# Side-chain changes in a nanobody against a YdhG-like protein

The starting design was a 117-residue nanobody (VHH) that had no reliably predicted position on its target, a bacterial YdhG-like domain-containing protein. All structures and binding outcomes here were computed, and none was measured.

Target sequence: MGKIKNPQVAKVFNNYPSHLRQKLMLLRQLVLDVASEHKISDTLEETLKWGEPSYLTKTGSTVRIDWKSSAPEQYAMYFHCQTRLLDTFKELYSDKLKFEGNRAIIFHQDDEIPIDEVKHCILLSLTYHDRKHLTMLGI

Starting nanobody: EVQLVESGGGLVQPGGSLTLSCAASGFTGSIPLYAWYRQAPGKKRELVAFITSGGSTEYMDSVKGRFTISRDNAKNSVYLQMNSLRAEDTAVYYCAALLARQFGFSWGQGTLVTVSS

Residues are numbered sequentially along each chain, not by an antibody scheme. Each trial altered the working design, meaning the best design so far, and was compared with it.

## Trial 1: S30->A and F105->H

Once S30->A in CDR1 and F105->H in CDR3 were introduced, the predicted interaction with the target weakened. The binder lost a hydroxyl at one site and took on a more polar ring at the other. Neither design could be placed reliably, so contacts did not explain the result, and the starting design was retained.

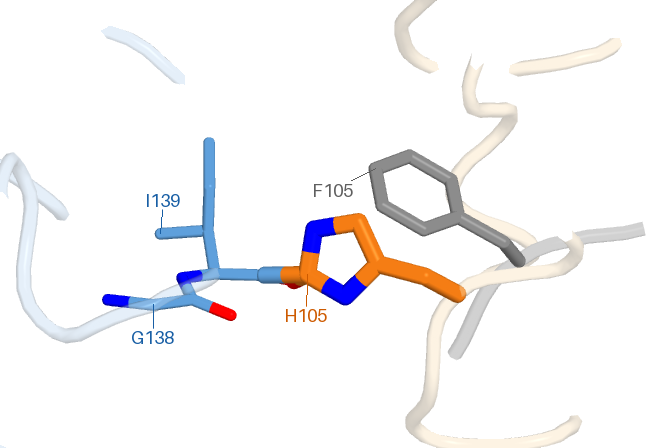
Binder change F105->H near target G138 and I139, with the old side chain in gray, the new one in orange and target residues in blue. Each close-up shows one of several predicted models, with close polar atoms joined by dashes; the description keeps to bonds found in a majority of the models.

## Trial 2: A100->S

A100->S in the binder's CDR3 likely disfavored complex formation. It added a hydroxyl to a small nonpolar side chain, but with no dependable pose before or after, the cause remained unclear. Alanine stayed.

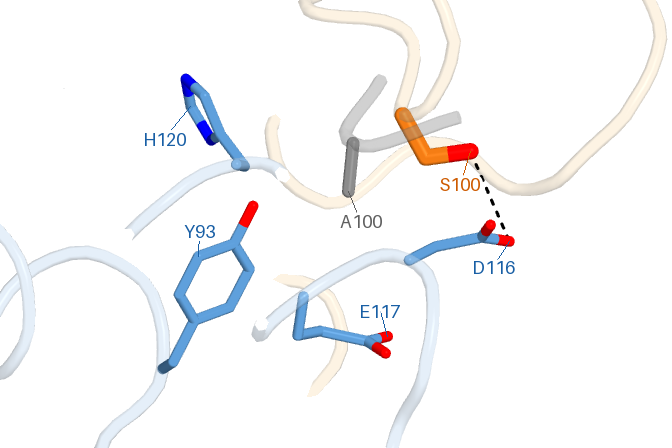
Binder change A100->S with target Y93, D116, E117 and H120.

## Trial 3: G54->R

Once G54->R was introduced in CDR2, the nanobody was predicted to become a much tighter binder. The previously uncertain complex now had a defined arrangement, in which binder R54 lay against target E91 and formed a salt bridge with it. Arginine offers reach and a positive charge that glycine lacks, which plausibly anchored the loop to this acidic helix residue. The variant became the working design.

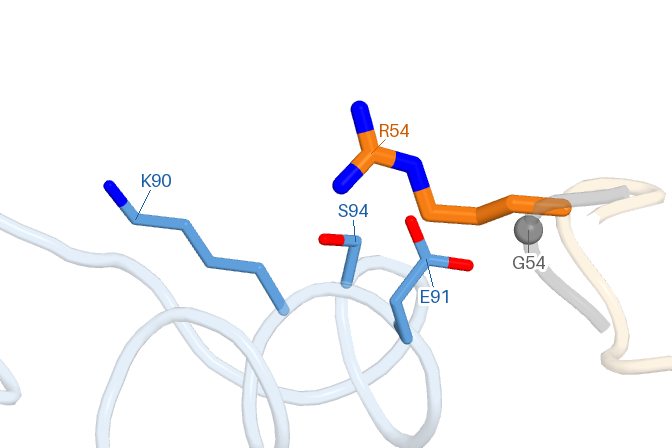
Binder change G54->R with target K90, E91 and S94.

## Trial 4: P32->F

Modeling suggested that P32->F in CDR1 greatly loosened binding relative to the working design. Binder P32 had rested against target L92 and Y93, whereas the variant had no dependable pose. Phenylalanine is also nonpolar, but it may have been too bulky here, or the loop may have needed proline's rigidity. Proline was kept.

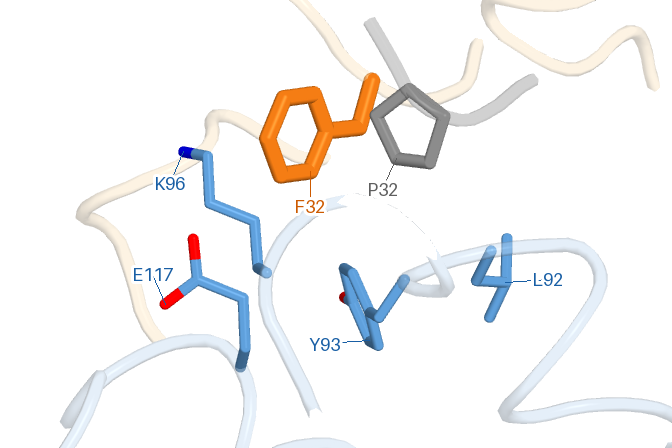
Binder change P32->F with target L92, Y93, K96 and E117.

## Trial 5: R54->W and R101->Y

With R54->W in CDR2 and R101->Y in CDR3, the predicted interaction weakened sharply. Binder R54 and R101 had formed salt bridges with target E91 and D116, respectively, and the variant could no longer be placed with confidence. Neutral aromatic rings cannot replace such charge pairs, a likely reason for the loss, although the two effects were not separated. Both arginines remained.

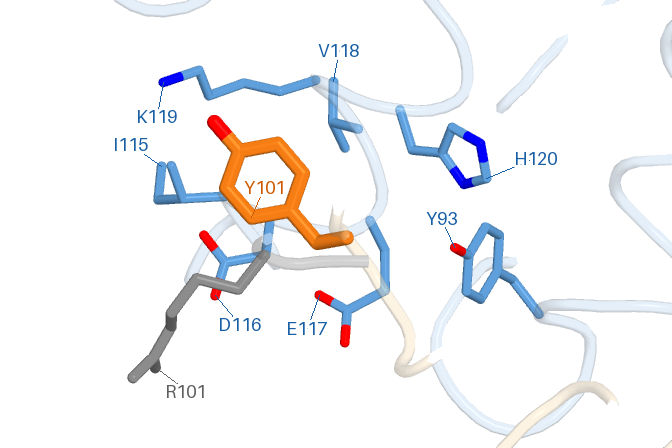
Binder change R101->Y, overlaid on the earlier design's pose, with target residues including Y93, D116, E117 and H120.

## Trial 6: S30->L

S30->L in CDR1 likely disfavored complex formation to a large degree. Binder S30 had made a hydrogen bond to target D95, and the leucine variant lacked a reliable pose. A larger side chain with no hydrogen-bonding group probably suited the neighboring carboxylate poorly. The change was dropped.

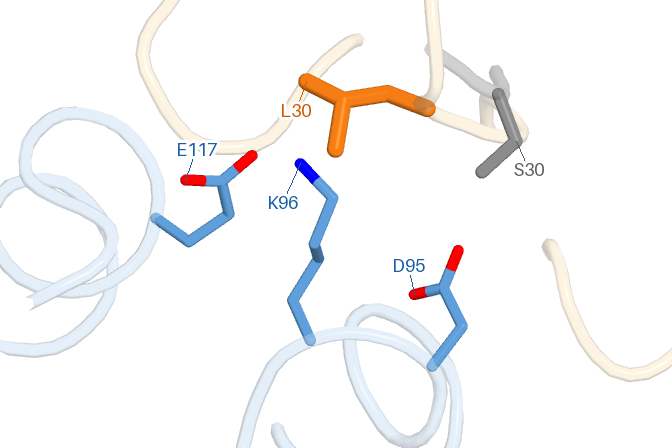
Binder change S30->L, overlaid on the earlier design's pose, with target D95, K96 and E117.

## Trial 7: P32->S and S56->T

Once P32->S in CDR1 and S56->T in CDR2 were introduced, the nanobody was predicted to be a far weaker binder. Binder P32 had touched target L92 and Y93, and binder S56 had hydrogen-bonded to target E91; afterward, the pose was uncertain. Losing proline's shape and rigidity would fit both this result and trial 4, but threonine's extra methyl group could also have contributed. Neither change was kept.

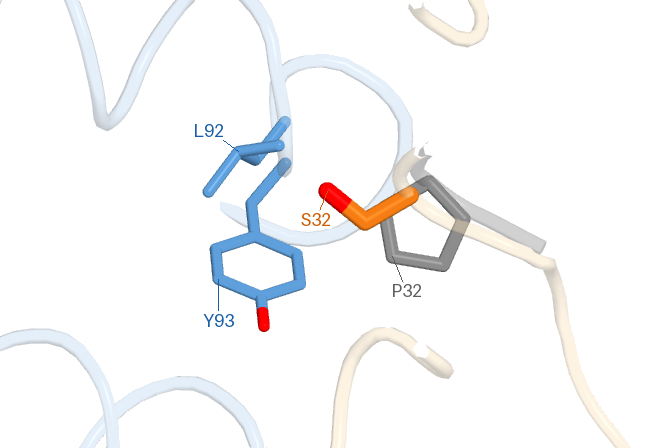
Binder change P32->S, overlaid on the earlier design's pose, with target L92 and Y93.

## Trial 8: P32->F and T52->K

The model suggested that P32->F in CDR1 together with T52->K in CDR2 greatly loosened binding. Besides the proline, the binder gave up a threonine that had nestled against target E91 and hydrogen-bonded to it, and no convincing pose remained. Because P32->F had been very damaging alone, this showed only that lysine did not rescue it. The working design stood.

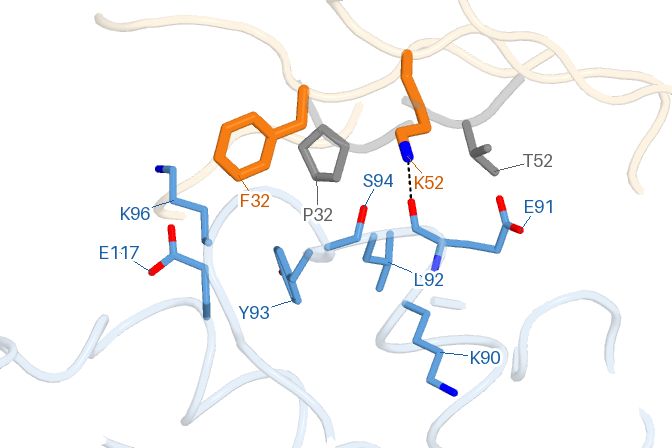
Binder changes P32->F and T52->K with target residues including E91, L92 and Y93.

## Trial 9: S53->K and S56->K

Once S53->K and S56->K were introduced in CDR2, the predicted interaction strengthened. Binder position 53 exchanged a hydrogen bond to the backbone of target E91 for a salt bridge with target D95. Position 56 went from hydrogen bonding with E91 to lying against it, and binder F103 gained a contact with target V34. Added positive charge probably complemented this acidic patch, though neither lysine could be credited alone. Both entered the working design.

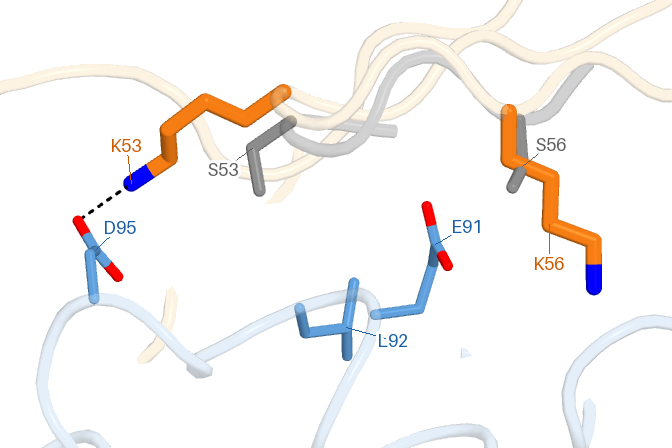
Binder changes S53->K and S56->K with target E91, L92 and D95.

## Trial 10: K56->S and A100->S

K56->S in CDR2 with A100->S in CDR3 was predicted to disfavor complex formation strongly. Binder K56 had leaned on target E91, and binder A100 had sat against target Y93, D116 and E117; the variant had no settled placement. A hydroxyl may fit poorly at position 100, consistent with trial 2, but removing the lysine could also have mattered. Both changes were discarded.

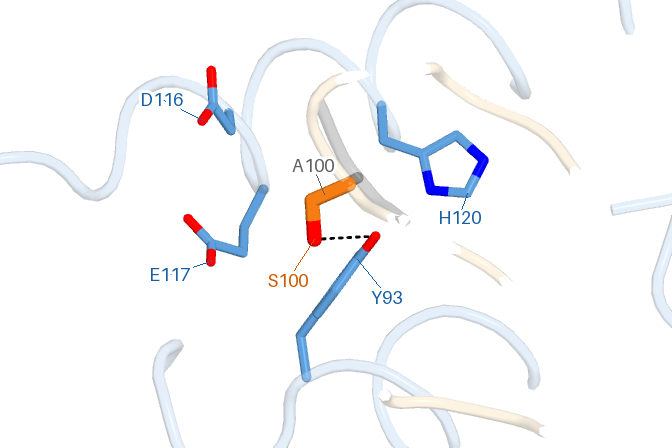
Binder change A100->S beside target Y93, D116, E117 and H120.

## Trial 11: T52->K and K56->Y

With T52->K and K56->Y in CDR2, the nanobody became a much weaker binder in the prediction. Both replaced residues had contacted target E91, and the variant could not be positioned reliably. Larger side chains may have crowded that glutamate while costing the threonine's hydrogen bond. The working design was unchanged.

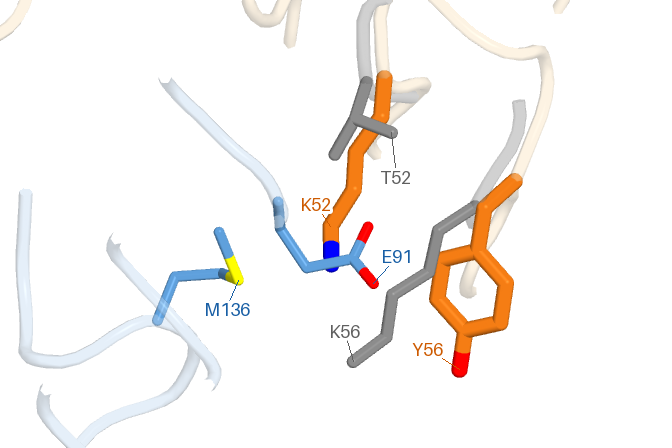
Binder changes T52->K and K56->Y with target E91 and M136.

## Trial 12: T52->A

The modeled complex suggested that T52->A in CDR2 greatly loosened binding. Threonine had both hydrogen-bonded to target E91 and pressed against it, whereas alanine hardly reached it. Elsewhere, binder K53 added packing against target D95, and binder F103 lost its contact with target V34. With alanine and both lysine-containing variants faring poorly, position 52 appeared to need threonine's combination of a compact shape and a hydroxyl. T52 was retained.

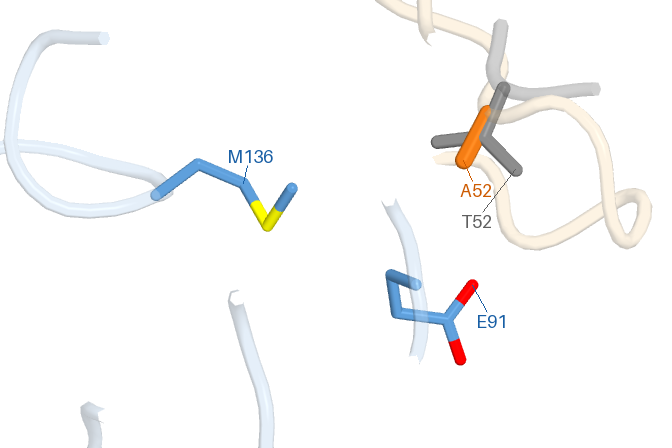
Binder change T52->A with target E91 and M136.

## Trial 13: L33->K and Q102->L

Once L33->K in CDR1 and Q102->L in CDR3 were introduced, the computed interaction grew stronger. Binder K33 preserved leucine's contacts with target L92 and I139, reached target M136, and added a hydrogen bond to the I139 backbone. Binder K53 also gained packing against target D95.

Lysine can lay its hydrocarbon stem along nonpolar residues while its amino group donates a hydrogen bond. Binder position 102 made no consistent target contact before or after, so K33 seemed the likelier contributor, although it was not tested alone. Both changes were carried forward.

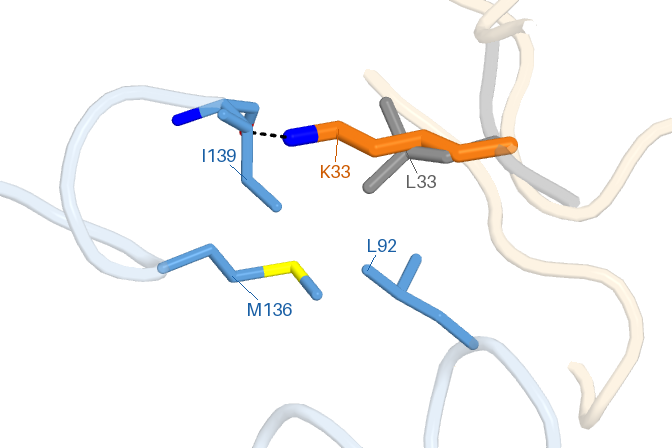
Binder change L33->K with target L92, M136 and I139.

## Trial 14: R54->N and A100->Q

R54->N in CDR2 with A100->Q in CDR3 likely made complex formation much less favorable. In the working design, binder R54 lay against target E91 and hydrogen-bonded to the backbone of target K90, while binder A100 met target Y93, D116 and E117. The variant gave no trustworthy pose. Asparagine may have been too short, glutamine too large, or both, and neither was adopted.

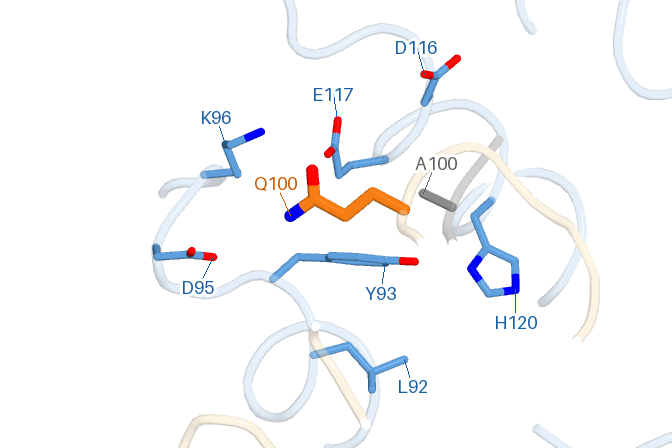
Binder change A100->Q, overlaid on the earlier design's pose, with target residues including Y93, D116, E117 and H120.

## Trial 15: K33->R and F50->Y

Once K33->R in CDR1 and F50->Y in CDR2 were introduced, the nanobody was predicted to bind far more weakly. Binder R33 kept the contacts with target M136 and I139, including the backbone hydrogen bond, but lost target L92. Binder Y50 touched target T135 and M136, as phenylalanine had. The missing L92 contact or the added hydroxyl may have been costly, but these modest differences did not fully explain so large a decline. The pair was set aside.

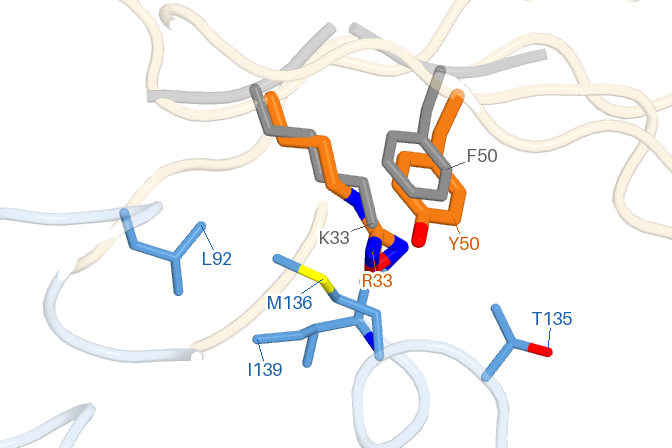
Binder changes K33->R and F50->Y with target L92, T135, M136 and I139.

## The final design and what the target favors

The best design was that of trial 13, whose predicted binding was far better than that of the start. It carried L33->K, S53->K, G54->R, S56->K and Q102->L, and its interface was modeled with confidence.

Final nanobody: EVQLVESGGGLVQPGGSLTLSCAASGFTGSIPKYAWYRQAPGKKRELVAFITKRGKTEYMDSVKGRFTISRDNAKNSVYLQMNSLRAEDTAVYYCAALLARLFGFSWGQGTLVTVSS

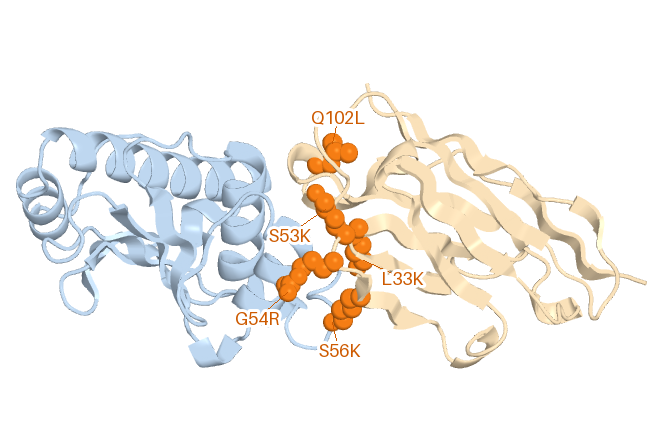
The whole final complex, with the target in pale blue, the binder in pale orange and side chains that differ from the start as orange spheres.

The predictions favored a positively charged CDR2 facing target E91 and D95. Long, basic side chains suited binder positions 53, 54 and 56, beside a compact, hydrogen-bonding threonine at 52. Against the largely nonpolar surface of target L92, Y93, M136 and I139, they favored proline at binder position 32, lysine at 33 and phenylalanine at 50.

In CDR3, the favored design kept a small alanine at 100 and an arginine at 101 next to target D116. Nonpolar side chains completed the interface, though none was tested alone: binder L98 met target L92 and H120, binder F103 met target H38, K119, H120 and L123, and binder F105 met target I139.

The clearest binder changes to avoid were those predicted to hurt on their own: leucine at 30, phenylalanine at 32, alanine at 52 and serine at 100. Paired changes also argued, less directly, against removing the arginines near the target's acidic residues, enlarging positions 52 or 100, or treating conservative replacements at 33 and 50 as harmless.